Designing a minibinder for an F5/8 type C domain-containing protein

The target was an F5/8 type C domain-containing protein from Chytriomycetaceae.

Target sequence: MASIISSDVKIKVSSTLNKDSKSFGKQYLTDGDLETCWNSDQGTSQWIIAEFPRSVSPSQVVLMFQGGFTSSQVLVFSAPSPLASSSPDWTQLTQLYPEDSNKLQTFDVASSAASAVRSLKFVFTECSDTYGRIVVYKLDVLGAAVE

Starting binder sequence: QTEKEIKLKELLSQMHFLSRKAWKIVKRKEEKELEKKGVSEEEKKEILKKYAQLFLQSLDEARKIIKEKKIVDKKEALKVIIEEGMKAIKKANQ

In silico complex, binder last:
Amino acid sequence: MASIISSDVKIKVSSTLNKDSKSFGKQYLTDGDLETCWNSDQGTSQWIIAEFPRSVSPSQVVLMFQGGFTSSQVLVFSAPSPLASSSPDWTQLTQLYPEDSNKLQTFDVASSAASAVRSLKFVFTECSDTYGRIVVYKLDVLGAAVE
Amino acid sequence: QTEKEIKLKELLSQMHFLSRKAWKIVKRKEEKELEKKGVSEEEKKEILKKYAQLFLQSLDEARKIIKEKKIVDKKEALKVIIEEGMKAIKKANQ
Repeated sequence: MASIISSDVKIKVSSTLNKDSKSFGKQYLTDGDLETCWNSDQGTSQWIIAEFPRSVSPSQVVLMFQGGFTSSQVLVFSAPSPLASSSPDWTQLTQLYPEDSNKLQTFDVASSAASAVRSLKFVFTECSDTYGRIVVYKLDVLGAAVE
Repeated sequence: QTEKEIKLKELLSQMHFLSRKAWKIVKRKEEKELEKKGVSEEEKKEILKKYAQLFLQSLDEARKIIKEKKIVDKKEALKVIIEEGMKAIKKANQ
């Protein structure tokens, strides 16, 4: 069981603080550098989408937040193809319940229904920040490629 | 909600900026110590990755202290963050 977030996985985010991608952009979610982080803008609908170049079978999600800018509930959706964030065709796989902490947190997301995933969506539904900002130092997904 | 409680909320909303500033200071100090020990550039890189993770994890305690003592001054908060980060790194090296 290894990381399935490779350099050819496309990451999309709901927003970036002040639209300043250089300082706070989505590239910092998966760059392996804990000195950098993605900061969302304020709002009520924050999400991350990962689009895989091949079908995958995700097993675990790894998240590292900035405490105070977390979500106590994260909905995890999958799709067999790339989808727009607002698409009705996402299938909910599970719900995560992160702690409001800077700790590296790992969550099981394995499902028999998730054996041919091309996209994952993470929706942050219960933000600890009053203004709905999310700050993430690391997002990783562990699993296997599917052939 | 008092003026101090409002200022505390505002200070905490800036924790990720304060933590980045604190990490630059802690990283620089730890780099100098590793260079004195003569570790290779590759070994230094790996050790600093471990220290960055320990530093980030220490922010839970730093945030707790800031909340408990109602620290609203950025310089004072920065000192707490630096101290907790260095303490976490030192403890891990024991």

Nothing was measured at the bench: the structures and all changes in binding were computed predictions.

1. K27Y was predicted to destabilize the complex severely, and the starting design was kept. K27, on the binder's first helix, had lain against E35 in a target loop and formed a salt bridge with it, whereas tyrosine only grazed that glutamate. A long, flexible, positively charged side chain suits an exposed carboxylate, and the ring probably offered too little to make up for the lost charge pairing.

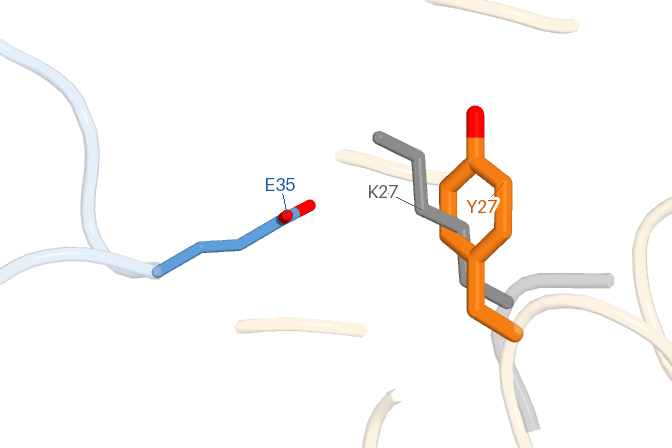
K27Y beside target E35, with the old side chain in gray, the new one in orange and target residues in blue. Throughout, dashed lines are the polar contacts of just the one model drawn; the text counts only contacts that most of the models share.

2. With L12M, predicted affinity rose, and this variant became the best design so far. Leucine and methionine at this first-helix position both made only glancing contact with target F69. The visible gain was next door, where binder S13 came to rest against target Y131. The unbranched methionine may have let the helix settle a little differently, but its own contacts did not explain the improvement.

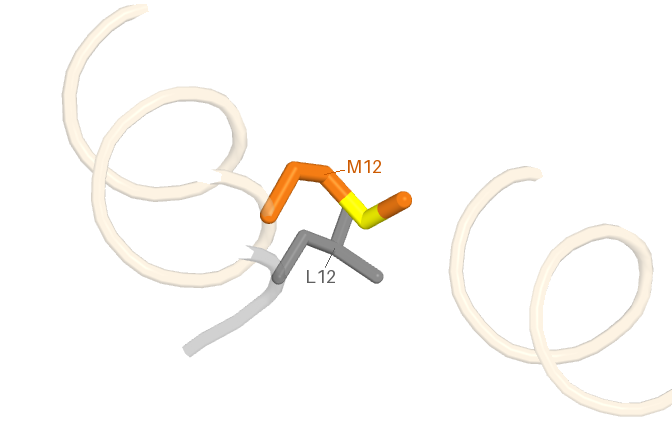
The binder's L12M edit, with no target residue near enough to be drawn.

3. M15L left predicted affinity essentially unchanged and was not carried forward. M15, also on the first helix, had just brushed target F69, and leucine made no persistent contact with the target. That faint touch was apparently dispensable when one hydrophobic side chain replaced another.

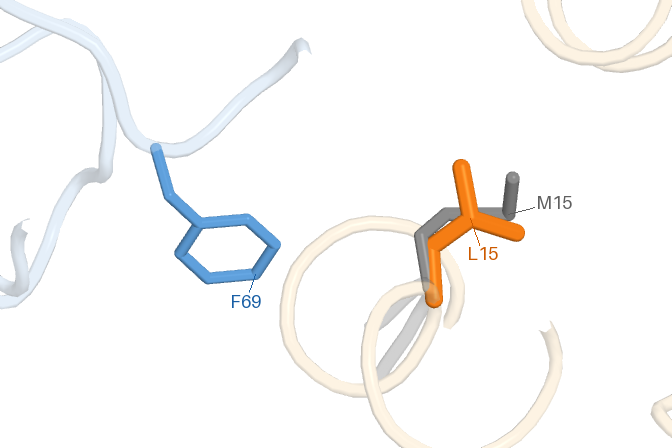
M15L shown with target F69.

4. H16N came out ahead in the prediction and joined M12 in the best design so far. On the first helix, histidine had hydrogen-bonded to target N39 and leaned against target Q66, F69 and V135. Asparagine gave up that packing but kept the bond to N39 and added bonds to Q66 and Y137. Nearby, binder S19 gained a hydrogen bond to target Q66, and binder R20 gained one to the backbone of target S23. A compact amide, able to donate and accept at once, seemed to match this polar cluster better than the larger ring.

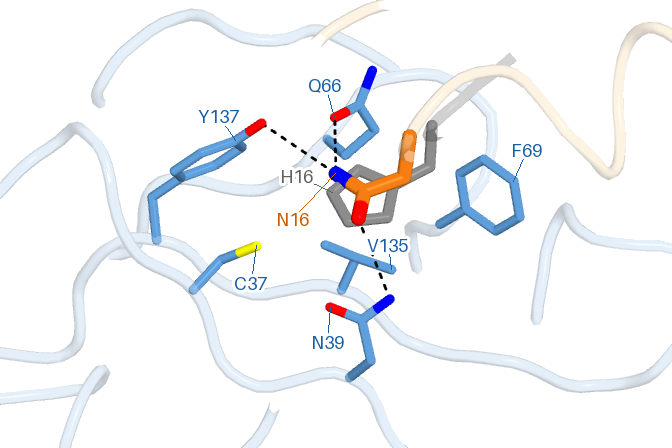
H16N among target C37, N39, Q66, F69, V135 and Y137.

5. Predicted affinity fell with S19Q, so serine stayed. About a helical turn from binder N16, S19 had been hydrogen-bonded to target Q66; the longer glutamine reached target Y137 instead. At the same time N16 lost its own bond to Y137, and binder R20 lost its bond to the target S23 backbone. The glutamine appeared to compete for a partner already in use, disturbing the network around it.

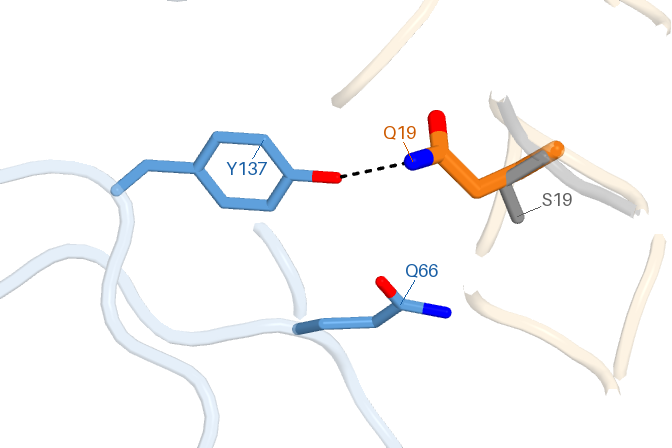
S19Q with target Q66 and Y137.

6. M15Q came out behind the best design so far in the prediction and was dropped. In this background methionine skimmed target Q66 and F69, while glutamine skimmed Q66 and G67 without forming a hydrogen bond. Such marginal contacts explained little. Since leucine had been tolerated, the position may simply prefer a nonpolar side chain to an amide with no partner.

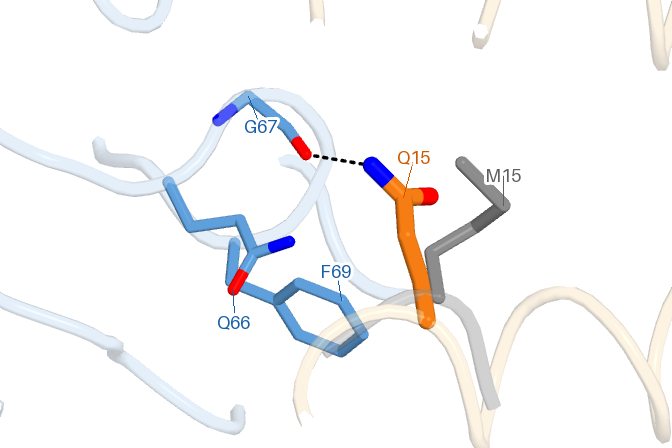
M15Q near target Q66, G67 and F69.

7. L56R was predicted to destabilize the complex, and leucine was retained. From the binder's second helix, L56 had nestled against a largely hydrophobic patch formed by target L34, M64 and Y137. Arginine still reached M64 and Y137, and even hydrogen-bonded to the tyrosine, but it let go of L34. On the first helix, binder N16 lost its bonds to target Q66 and Y137. Binder M15 and N16 now touched target F69, and the M15 backbone bonded to Q66, but these gains did not compensate. The likely cost was a charge placed on a greasy surface, together with disruption of the neighboring polar network.

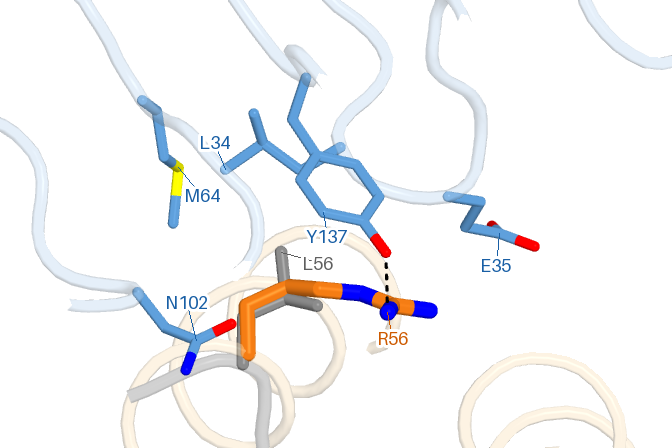
L56R with target L34, E35, M64, N102 and Y137.

8. Predicted affinity decreased with W23K, which was also set aside. The first-helix tryptophan had both covered target E35 and hydrogen-bonded to it. Lysine might have been expected to pair with that carboxylate, but it bonded only to the E35 backbone. Binder N16 lost its bonds to target Q66 and Y137, and binder R20 its bond to target S23. New packing appeared, of binder M15 and N16 against target F69 and of binder F17 against target L17. This suggested that the broad indole helped seat the helix in a way that a slender side chain could not.

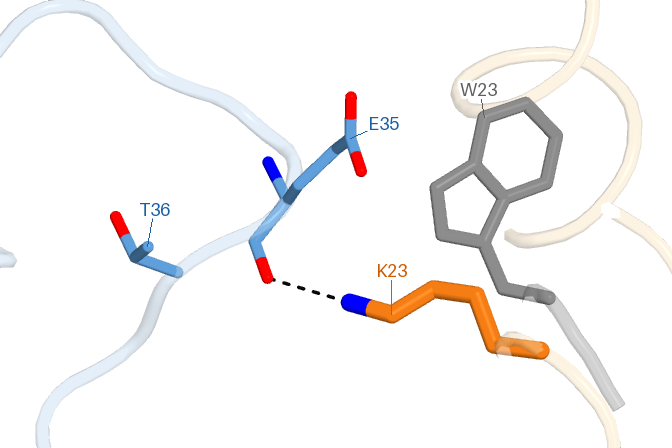
W23K beside target E35 and T36.

9. For R63K, predicted affinity fell sharply, and the best design so far stood. R63, on the second helix, had rested against target G67, hydrogen-bonded to the backbone of target D100 and formed a salt bridge with its side chain. Lysine kept none of this and bonded to target N102 instead, while binder R20 lost its bond to target S23. Conserving the charge did not conserve the geometry of the guanidinium group. The lysine may have settled in an unfavorable place, though the lost contacts alone need not account for so large a drop.

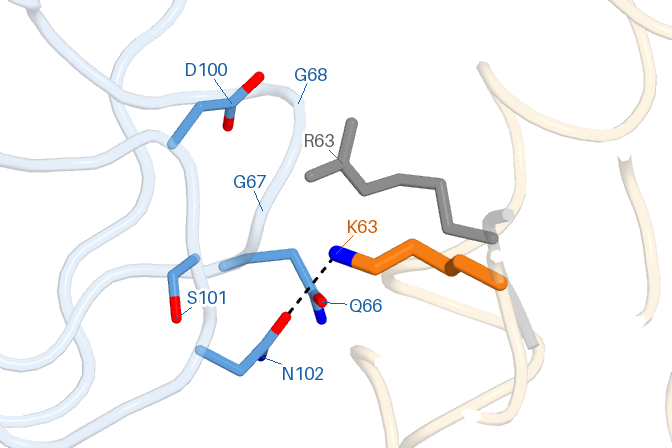
R63K with target Q66, G67, G68, D100, S101 and N102.

10. M12I lowered predicted affinity, so methionine remained. Like methionine, isoleucine had only fleeting contact with target F69, and the one noted change was loss of the bond from binder R20 to the target S23 backbone. A beta-branched side chain is less comfortable in a helix and may have shifted it, but the direct contacts gave no explanation.

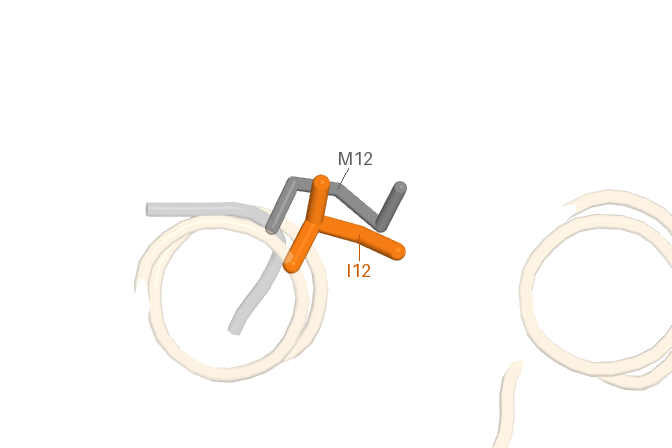
The binder's M12I edit, with no target residue close enough to appear.

11. R63S made little difference to predicted affinity and was not adopted. Serine had no lasting contact with the target, so the arginine's interactions with target G67 and D100 all disappeared, as did the hydrogen bonds from binder R20 to target S23 and from binder W23 to target E35. In exchange, binder Q57 settled against target K103 and binder D60 gained a hydrogen bond to target N102. The D100 salt bridge was therefore not essential in the model. Perhaps a small residue let the second helix find other contacts, whereas lysine took up room without reproducing the arginine's fit.

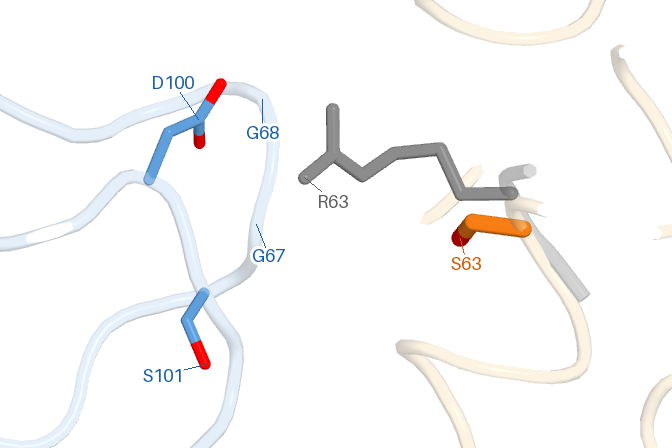
R63S near target G67, G68, D100 and S101.

12. A52I was predicted to stabilize the complex and was carried forward with M12 and N16. The second-helix alanine had hardly reached target E35, whereas isoleucine sat against both target L34 and E35. The larger hydrocarbon side chain probably filled spare room, covering the leucine and the aliphatic stem of the glutamate and extending the hydrophobic contact made by binder L56 a turn away.

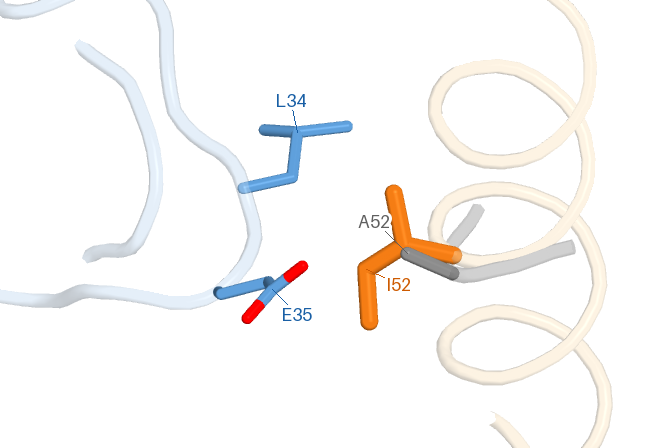
A52I with target L34 and E35.

13. With Q57N, predicted affinity held about level, and glutamine was kept. On the second helix, Q57 had only skirted target N102 and K103; asparagine did the same and also brushed target M64. Neither amide formed a hydrogen bond to the target, which probably explained why shortening the side chain mattered so little.

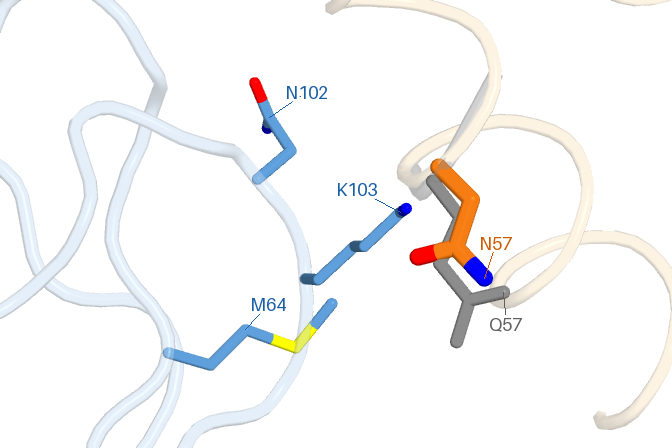
Q57N near target M64, N102 and K103.

14. M12L, which restored the starting residue, came out roughly even in the prediction, and M12 stayed. Both side chains again made only marginal contact with target F69. The earlier advantage of methionine was thus no longer evident with binder N16 and I52 present, so it may have depended on the background. The contacts did not show why.

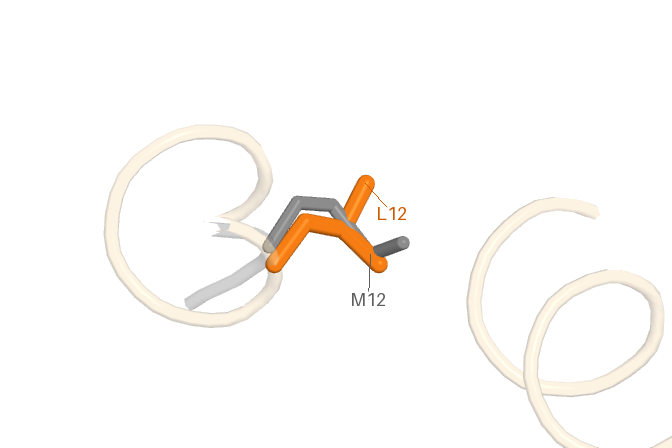
The binder's M12L edit, with no target residue within drawing range.

15. Q53A had no appreciable effect on predicted affinity and was not retained. The second-helix glutamine had lain against target L34, which alanine only just reached. With binder I52 and L56 already covering that leucine, the extra packing from a polar side chain was presumably redundant.

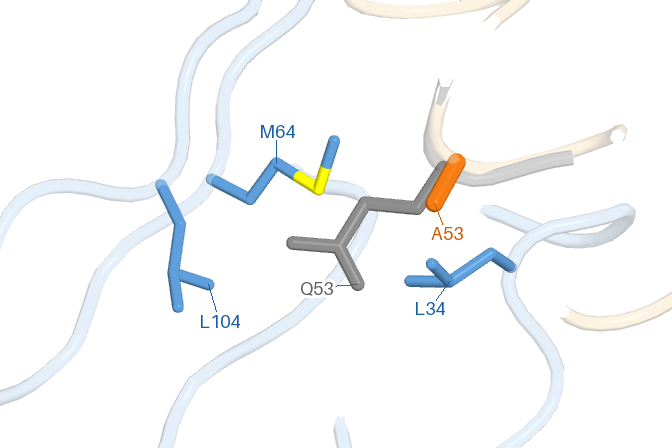
Q53A with target L34, M64 and L104.

16. Predicted affinity stayed much the same with K7Q, and the best design so far was unchanged. Near the start of the first helix, neither lysine nor glutamine held any contact with the target. Removing a charge at this position outside the interface appeared to be inconsequential.

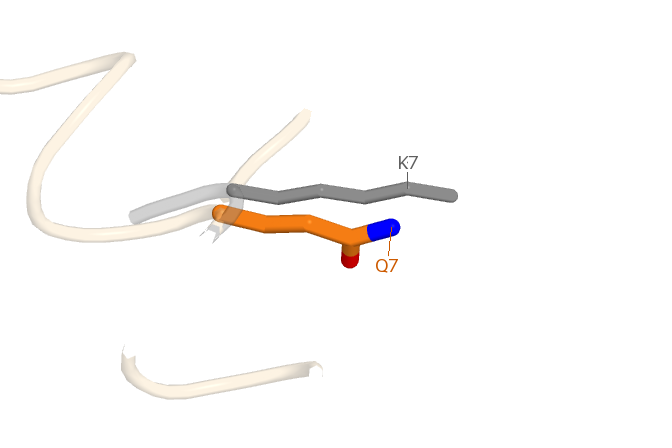
The binder's K7Q edit, with no target residue near enough to be shown.

17. S19E came out far behind in the prediction and was discarded. Serine by now touched target Q66 only lightly, and with glutamate the model could not place the binder with confidence, so no new contacts could be trusted. As glutamine had also been unfavorable, a long side chain may crowd the network around binder N16. A negative charge that was hard to solvate there could have added to the penalty.

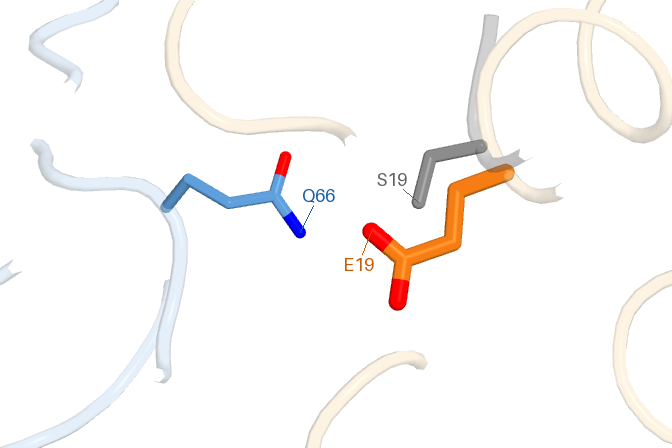
S19E near target Q66, with the variant laid onto the earlier design's pose.

The best design overall came from variant 12 and carried L12M, H16N and A52I. Its interface was modelled with confidence, and its predicted affinity was far higher than that of the starting design.

Final binder sequence: QTEKEIKLKELMSQMNFLSRKAWKIVKRKEEKELEKKGVSEEEKKEILKKYIQLFLQSLDEARKIIKEKKIVDKKEALKVIIEEGMKAIKKANQ

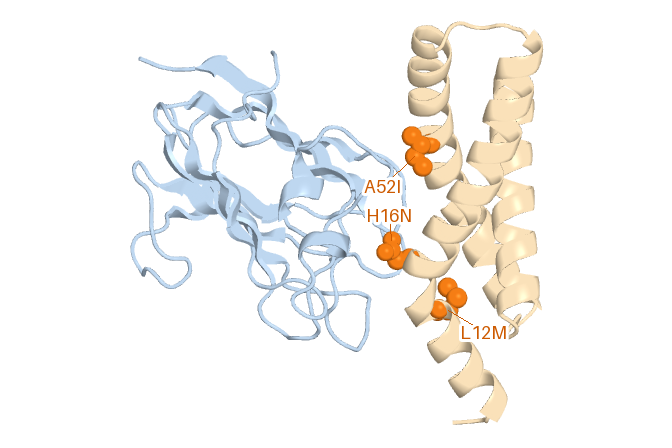
The final complex, with the target in pale blue, the binder in pale orange and side chains that differ from the start as orange spheres.

The predictions favored a binder that met neighboring parts of this target with different chemistry. The polar cluster of target N39, Q66 and Y137 was best served by a compact amide at binder position 16, with a small serine beside it at 19. The patch of target L34, M64 and Y137 favored aliphatic side chains, leucine at binder position 56 and isoleucine at 52, the latter covering L34 and E35. Target E35 also favored the broad ring of binder W23 and the positive charge of binder K27.

Farther along, binder L59, D60 and R63 met the target loop from D100 to N102, although arginine could give way to serine at little predicted cost. L59 and D60 were never edited, nor were binder S13 and R20, which in the final model reached target R133 and target S23 and F24, respectively, so their preferences remained untested. Binder positions 7, 53 and 57 tolerated the edits tried, while 12 and 15 did best with methionine or leucine.

The predictions argued most strongly against glutamate at binder position 19, tyrosine at 27 and lysine at 63. They also disfavored arginine at 56, lysine at 23, glutamine at 15 or 19 and isoleucine at 12. In particular, a new hydrogen bond to target Y137 did not pay in the models when it came at the expense of those made by binder N16.